# Fitting a nanobody to a DUF3783 domain

How does one protein hold on to a surface that is partly greasy and partly charged? Hydrophobic side chains gain from being buried, while charged ones pay for leaving water unless they find a partner. Our target, a DUF3783 domain-containing protein from Clostridium, presents both kinds across helices, strands and loops.

Target sequence: MNSSKNILVYGVEPSKILFLNSFFSKNRLPSCNCIDDSMENMIMSDILKDASKNTKCSSSKQSIIIFNNLSQVEMSTAIALIKKVLKPKPIFASITPNSITWTFAQLKEELINEKKFFEGK

Starting nanobody: QVQLQESGGGLVQSGGSLRLSCAASRNDLRWSDMGWYRQAPGNQRELVASIDVLGDIEYVDSVKGRFTISRDIAENTVYLQMNSLNPEDTAVYYCKGDLFLIRSLRDYWGKGTQVTVSS

Predicted starting complex, target first:
Amino acid sequence: MNSSKNILVYGVEPSKILFLNSFFSKNRLPSCNCIDDSMENMIMSDILKDASKNTKCSSSKQSIIIFNNLSQVEMSTAIALIKKVLKPKPIFASITPNSITWTFAQLKEELINEKKFFEGK
Amino acid sequence: QVQLQESGGGLVQSGGSLRLSCAASRNDLRWSDMGWYRQAPGNQRELVASIDVLGDIEYVDSVKGRFTISRDIAENTVYLQMNSLNPEDTAVYYCKGDLFLIRSLRDYWGKGTQVTVSS
Repeated sequence: MNSSKNILVYGVEPSKILFLNSFFSKNRLPSCNCIDDSMENMIMSDILKDASKNTKCSSSKQSIIIFNNLSQVEMSTAIALIKKVLKPKPIFASITPNSITWTFAQLKEELINEKKFFEGK
Repeated sequence: QVQLQESGGGLVQSGGSLRLSCAASRNDLRWSDMGWYRQAPGNQRELVASIDVLGDIEYVDSVKGRFTISRDIAENTVYLQMNSLNPEDTAVYYCKGDLFLIRSLRDYWGKGTQVTVSS
């Protein structure tokens, strides 16, 4: 069974999404799918199933990019392209066998805590 | 498990050259943005040069034309060729890379190598 490839985007303003999608299209990468705080209680597997139904992204203090089912080449290419568009750089993550079963709130909290841990002492 | 090991620093006269190396273990350069930073006493650490996964290179203005960043994928090593050194280049030079740890991308640093340029 082939799994969808997804690039989930949180906390990024819509004009930046347009630029990213242009770059991704040229590089055979999937278009961005926005997620927002209204989806906090949804399980990540359900979010990935319905990703195309998001209507808007909005800016946040901390942007997050979540990759699903991309190869190493695809993720590395996407990261390089995203870094040219988004300043400061977002948190970059990928879905894992553990995190696919978490709610978005749980994953977001874990990613922010991981960032604080590695940037702090 | 992941380490960045810098080498090639030392004492050199003004106008001289040095080549810094950064050997990565478990940090596959095909998938990593890499860079060189430096920190002189009393200053904040600053970017010197970077090379991203796409091969795009950036330099801070003060080293353009004098320094060259390059990478060798087969040796999993990043280099900084430093020509026409002057005393203002004196600093500890750090290699920086990124890789996914657990489920997210994280930056990590080498321990640094001292470069001292005498007049």

Numbering runs sequentially along each chain, with no antibody scheme. Every structure and effect here is a prediction, and none rests on a binding measurement. Each variant is compared with the parent, the best design up to that point. Mutations are always in the binder, and the residues they contact belong to the target.

## CDR3 and the hydrophobic patch

Ile102 in the binder's CDR3 makes no steady contact with the target, so what happens when I102G removes its side chain? The predicted effect is positive, and the variant becomes the parent. Gly102 only grazes target Ser94, so the gain may come from letting the loop bend more easily.

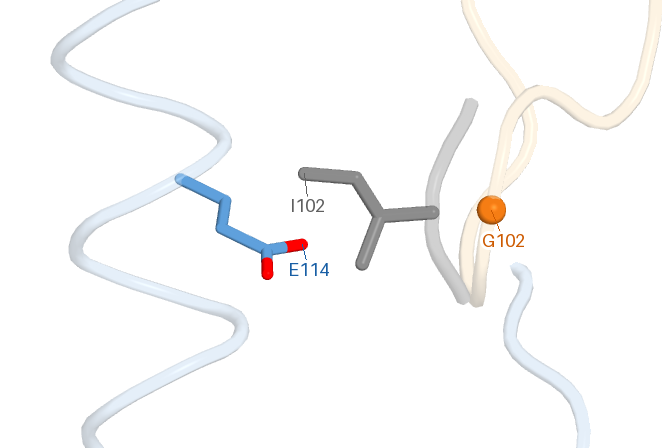
I102G near target Glu114, with the old side chain in gray, the new residue in orange and the target in blue. In every panel, a dashed line is a polar contact in that particular model; the description keeps to bonds found in a majority of the models.

Binder Phe100 lies against target Phe67, Met75, Ile79, Phe92 and Ala93. Leu105 touches Ile79 and Phe92, pairing backbones with the latter, and Arg106 rests on Phe118. What does F100I/L105E/R106D do here? It is predicted to destabilize the complex severely, and no reliable pose emerges. Placing acids against hydrophobic surface is a plausible cause, though the mutations cannot be judged separately.

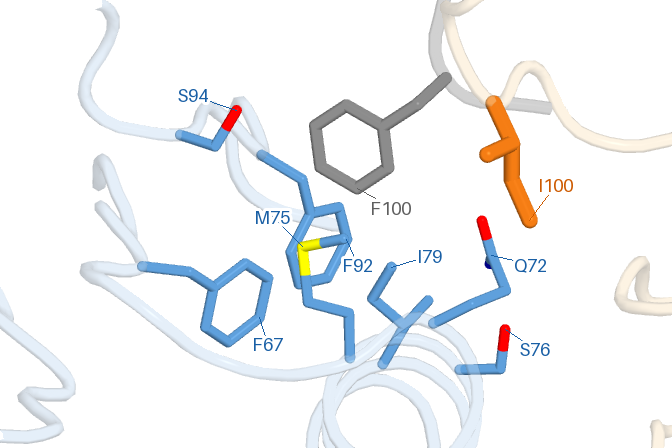
F100I, with the variant overlaid on the parent's pose, among target Phe67, Met75, Ile79 and Phe92.

Could L105F put a ring where leucine meets target Ile79 and Phe92? This variant is predicted to bind worse. Phe105 keeps the backbone bond and reaches Met75, but binder Phe100 loses Phe67, Ile79 and Ala93. The two rings seem to compete for space.

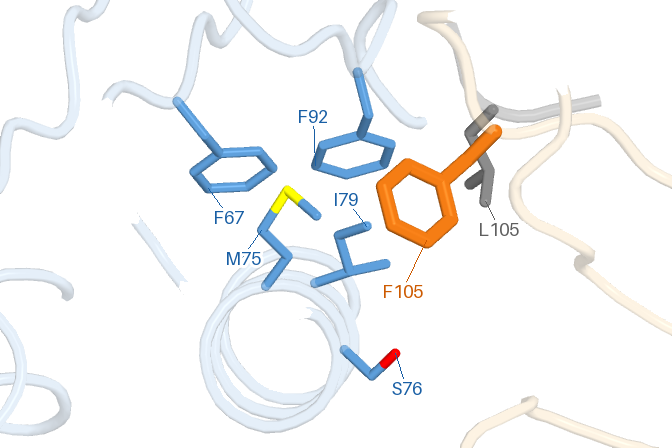
L105F beside target Met75, Ile79 and Phe92.

What about F100I alone, changing the ring that covers the target's Phe67 patch? It is predicted to strengthen binding, and it joins I102G in the parent. Ile100 keeps Phe67, Met75, Phe92 and Ala93, and its backbone now hydrogen-bonds to Gln72. Binder Asp28 and Leu99 also reach Gln72, although Asp107 loses its salt bridge to target Lys89. A smaller hydrophobic side chain probably lets the loop settle more closely.

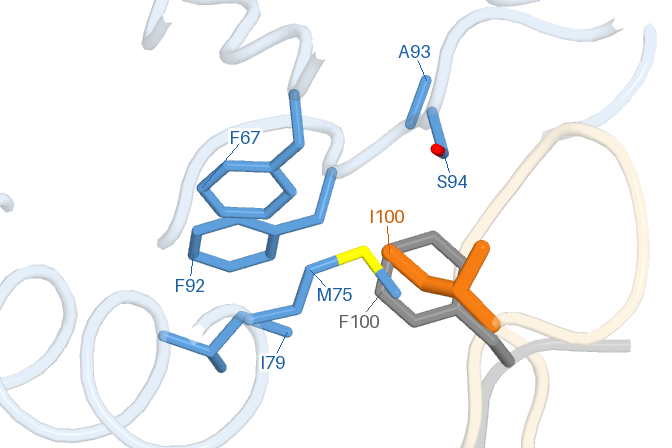
F100I among target Phe67, Met75, Phe92 and Ala93.

Binder Leu99 now touches Gln72, and Ile100 occupies the patch. Arg103 pairs backbones with Ser94, lies against Trp102, Leu107 and Leu111, and forms salt bridges with Glu110 and Glu114. How does L99I/I100N/R103F fare? The predicted effect is strongly negative. Phe103 keeps the backbone bond and the packing, but Ile99 has no steady contact and Asn100 merely brushes the target. Lost hydrophobic burial at 100 is a likely contributor.

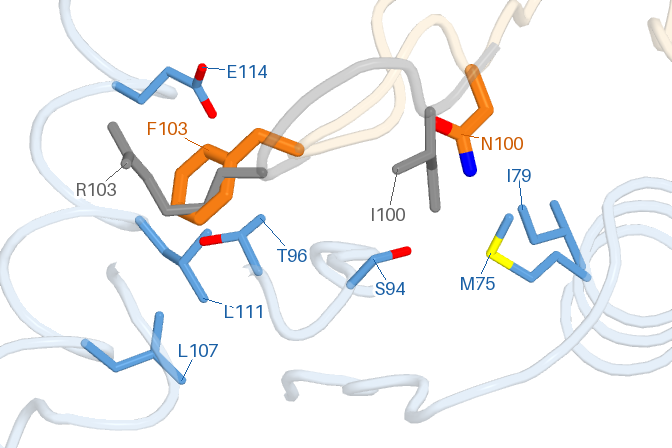
R103F and I100N near target Met75, Ile79, Ser94, Leu111 and Glu114.

With isoleucine at 100, does L105F behave differently against target Ile79 and Phe92? It is predicted to weaken binding sharply. Phe105 adds contact with Lys89 but loses the backbone bond to Phe92, and Ile100 loses its bond to Gln72. The ring appears to disturb the loop whichever of these neighbors it has.

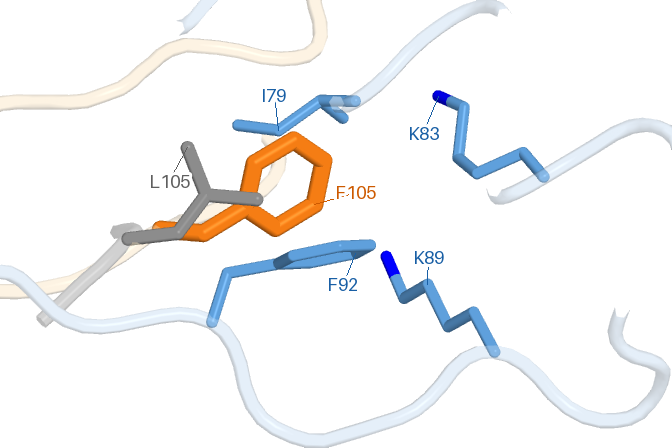
L105F near target Ile79, Lys83, Lys89 and Phe92.

## The rim around the target's Glu114

How much do binder Arg103's salt bridges to Glu110 and Glu114 matter when R103L takes them away? Predicted binding is essentially unchanged, and the parent stays. Leu103 retains the backbone bond to Ser94 and touches Trp102, Glu110 and Leu111. Those contacts may matter more than the charge.

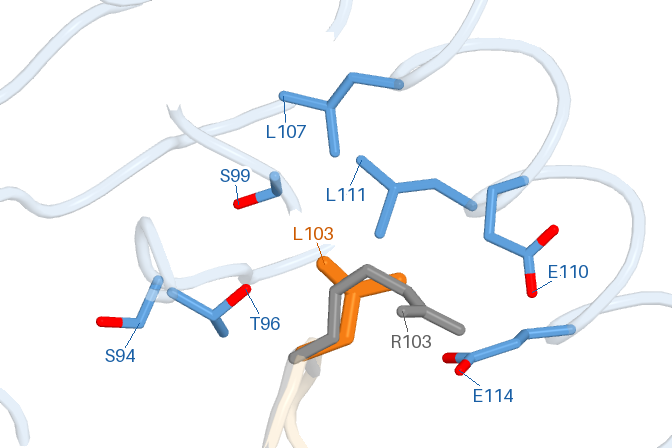
R103L near target Ser94, Glu110, Leu111 and Glu114.

Next door, Ser104 touches target Ala93 and hydrogen-bonds to Glu114. What follows from S104G? The mutation is predicted to destabilize the complex. Gly104 makes only faint contact with Phe92 and Ala93, and Arg103 stops packing against Glu110. Losing the hydrogen bond, perhaps along with some loop stiffness, could account for this.

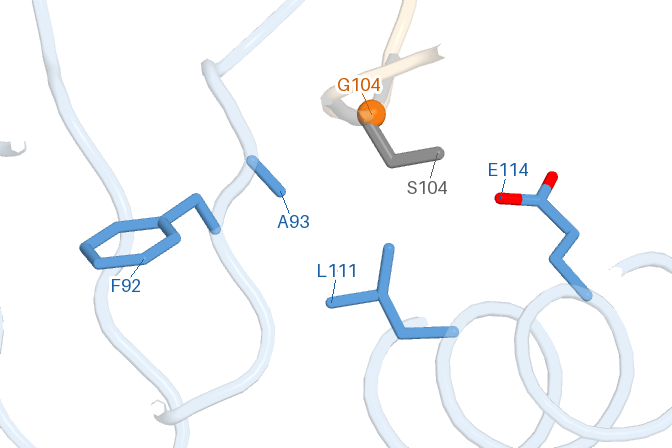
S104G near target Phe92, Ala93, Leu111 and Glu114.

## The helix bearing the target's Lys83

In CDR2, Leu54 sits on target Ala80 and Leu81. Does L54F suit that surface? The variant is predicted to bind much worse. Phe54 adds Thr77 and Lys84, yet binder Asp52 comes off Ala80, and Asp28 and Leu99 leave Gln72. The ring may shift the whole nanobody, gaining contacts locally at a cost elsewhere.

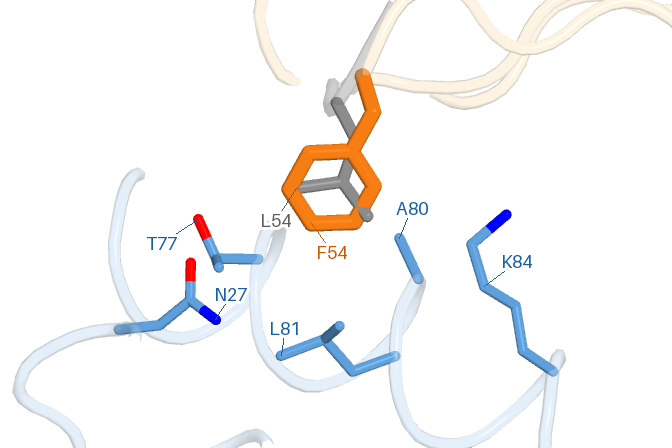
L54F beside target Thr77, Ala80, Leu81 and Lys84.

Back at Leu105, on target Ile79 and Phe92, what does L105Y do with a ring and a hydroxyl? The predicted effect is large and negative. Tyr105 keeps the backbone pairing and hydrogen-bonds to Lys83, but binder Asp98 loses its salt bridge to that lysine. As with phenylalanine, the ring seems to disrupt its neighbors.

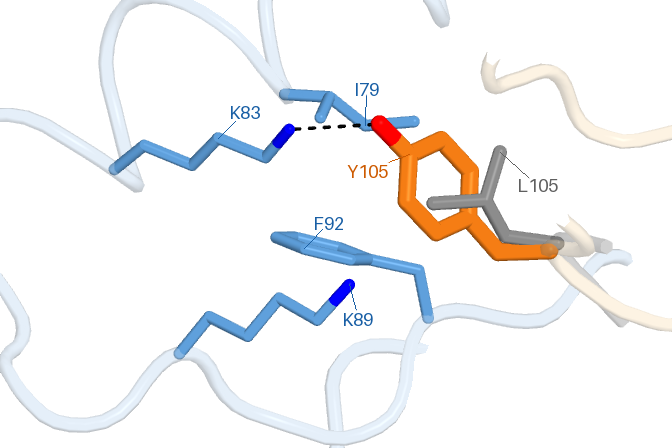
L105Y near target Ile79, Lys83, Lys89 and Phe92.

Binder Asp28 touches Gln72, Asp98 pairs with Lys83, and Gly102 skims Ser94 and Thr96. What comes of D28L/D98A/G102S? It is predicted to weaken binding greatly, with no dependable pose. Removing the salt bridge or constraining the glycine turn could each contribute, but this variant cannot tell them apart.

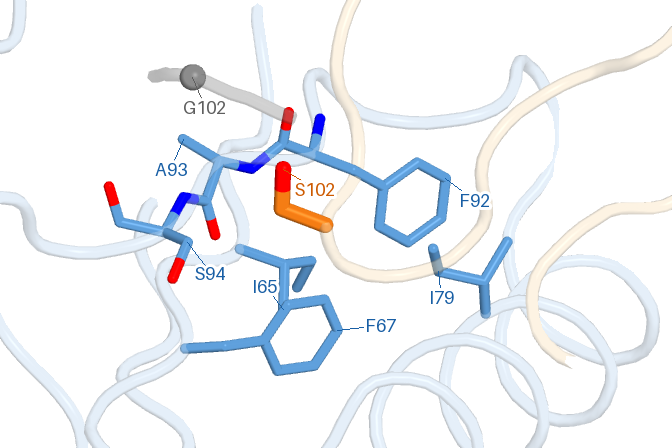
G102S, with the variant overlaid on the parent's pose, near target Phe92, Ala93 and Ser94.

## CDR3 along the target's strand

Can R103I stand in for the arginine that pairs with Ser94 and reaches Glu110 and Glu114? The variant is predicted to bind about as well as the parent, which is retained. Ile103 keeps the backbone bond and lies against target Trp102, Leu107 and Leu111. Again the salt bridges look dispensable.

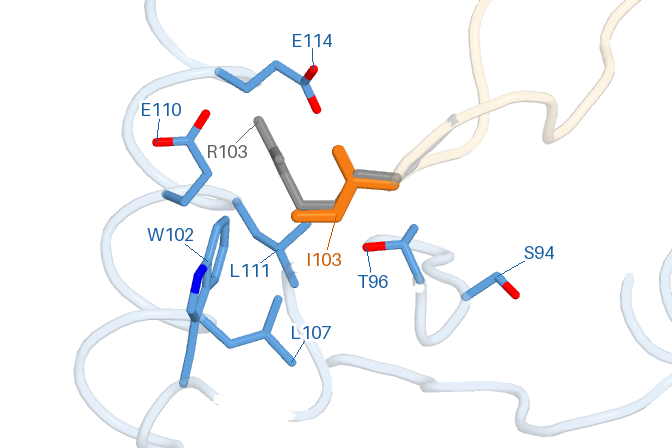
R103I near target Ser94, Trp102, Leu107 and Leu111.

Ile100 contacts target Phe67, Met75, Phe92 and Ala93. How does I100Q compare? It is predicted to destabilize the complex substantially. Gln100 hydrogen-bonds to Ser94, but of the former packing only Met75 remains. A polar contact apparently cannot repay the lost hydrophobic burial.

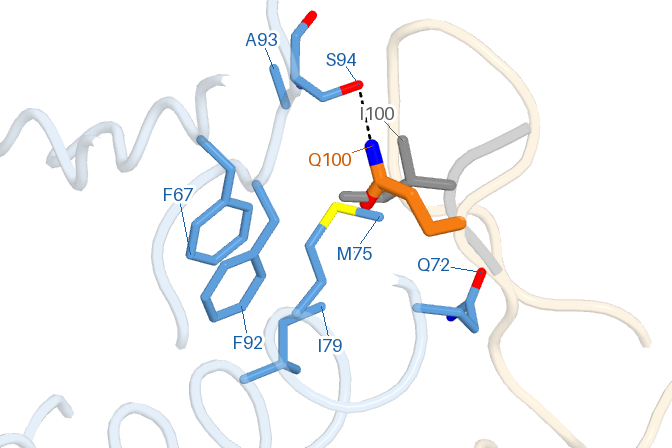
I100Q among target Phe67, Met75, Phe92 and Ser94.

Binder Arg106 rests on target Phe118, so what happens when R106F sets ring against ring? The predicted effect is strongly negative. Phe106 still touches Phe118, while Ile100 loses Phe92 and its bond to Gln72. Arginine may offer a favorable cation–π interaction, but the contacts do not clearly explain so large a loss.

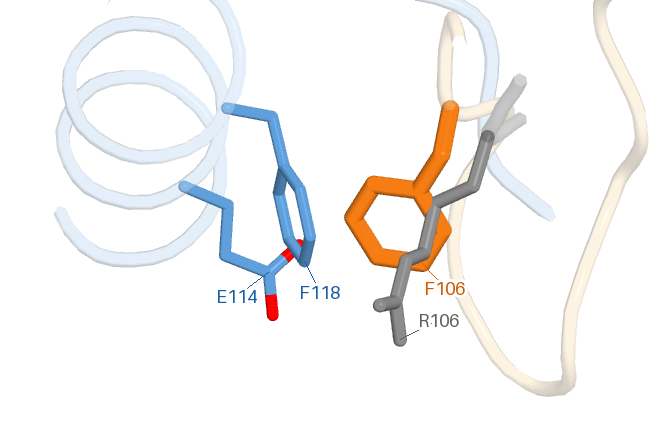
R106F beside target Glu114 and Phe118.

Gly102 only skims target Ser94 and Thr96. What does G102L make of that position? The variant is predicted to bind far worse and has no trustworthy pose. Since glycine also outperforms the original isoleucine, bulk probably hinders this turn, though it is unclear why leucine is so disruptive.

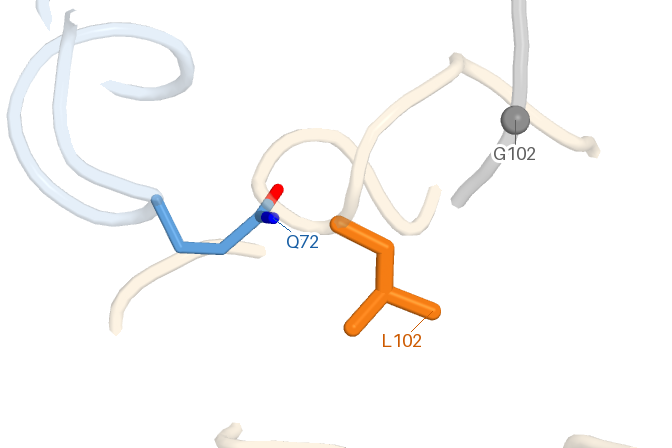
G102L, with the variant overlaid on the parent's pose, shown with target Gln72.

Asparagine is close to isoleucine in size. How does I100N alone fare where Ile100 meets target Phe67, Met75, Phe92 and Ala93? It is predicted to weaken binding drastically, and the pose becomes uncertain. Together with glutamine, this suggests that the patch needs a nonpolar partner.

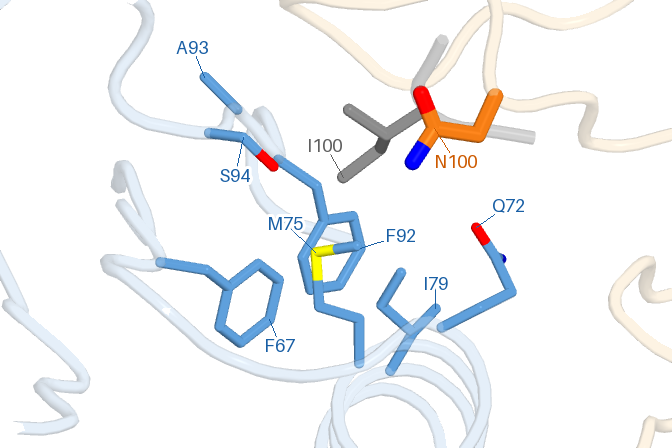
I100N among target Phe67, Met75, Ile79 and Phe92.

## CDR1 and the acidic rim

Binder Arg30 has no steady contact, Asp33 pairs with Lys83, and Ser104 touches Ala93 and bonds to Glu114. What does R30T/D33E/S104Y bring? It is predicted to stabilize the complex, and it becomes the parent. Thr30 touches Val73, and its backbone hydrogen-bonds to Gln72 and Ser76. Binder Ser32 engages Ser76 and Ile79, while Trp31 gives up its contact with Val73 and its bond to Ser76. Glu33 keeps the salt bridge, and Tyr104 bonds to Glu110 while lying against Leu111 and Glu114. Both a reseated CDR1 and better coverage of the rim may help, but no single mutation can take the credit.

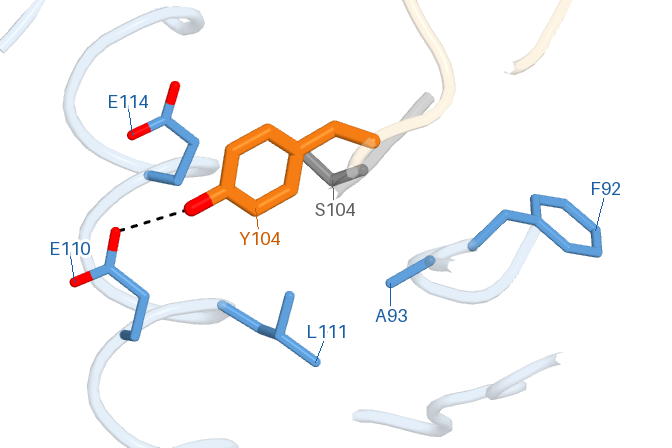
S104Y near target Glu110, Leu111 and Glu114.

## What this target wants

The best design carries R30T/D33E/F100I/I102G/S104Y. It is predicted to bind far better than the starting nanobody, and its interface is modelled with confidence.

Final sequence: QVQLQESGGGLVQSGGSLRLSCAASRNDLTWSEMGWYRQAPGNQRELVASIDVLGDIEYVDSVKGRFTISRDIAENTVYLQMNSLNPEDTAVYYCKGDLILGRYLRDYWGKGTQVTVSS

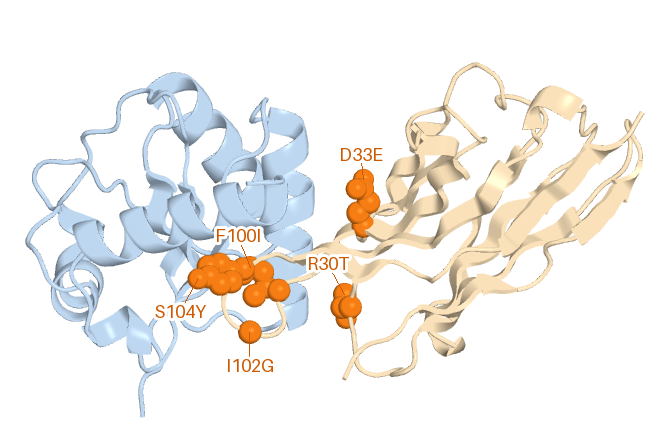
The final complex, with the target in pale blue, the binder in pale orange and the side chains that differ from the start as orange spheres.

The predictions favor compact aliphatic residues at the center: binder Ile100 on the target's Phe67 patch, Leu105 on Ile79 and Phe92, and Leu54 on Ala80 and Leu81. Glycine is preferred at 102. Binder positions 103 and 105 pair backbones with target Ser94 and Phe92, and 103 accepts arginine, leucine or isoleucine.

Around that center, the favored design sets Glu33 and Asp98 against target Lys83, and Asp52 and Asp56 against Lys84. It also has Thr30 and Ser32 bonding to the helix around Ser76, a hydroxyl at 104 facing the target's glutamates, and Arg106 on Phe118.

The predictions argue against polar amides at 100, aromatic rings at 54, 105 or 106, bulk at 102 and glycine at 104. They also suggest judging any new contact by what it displaces.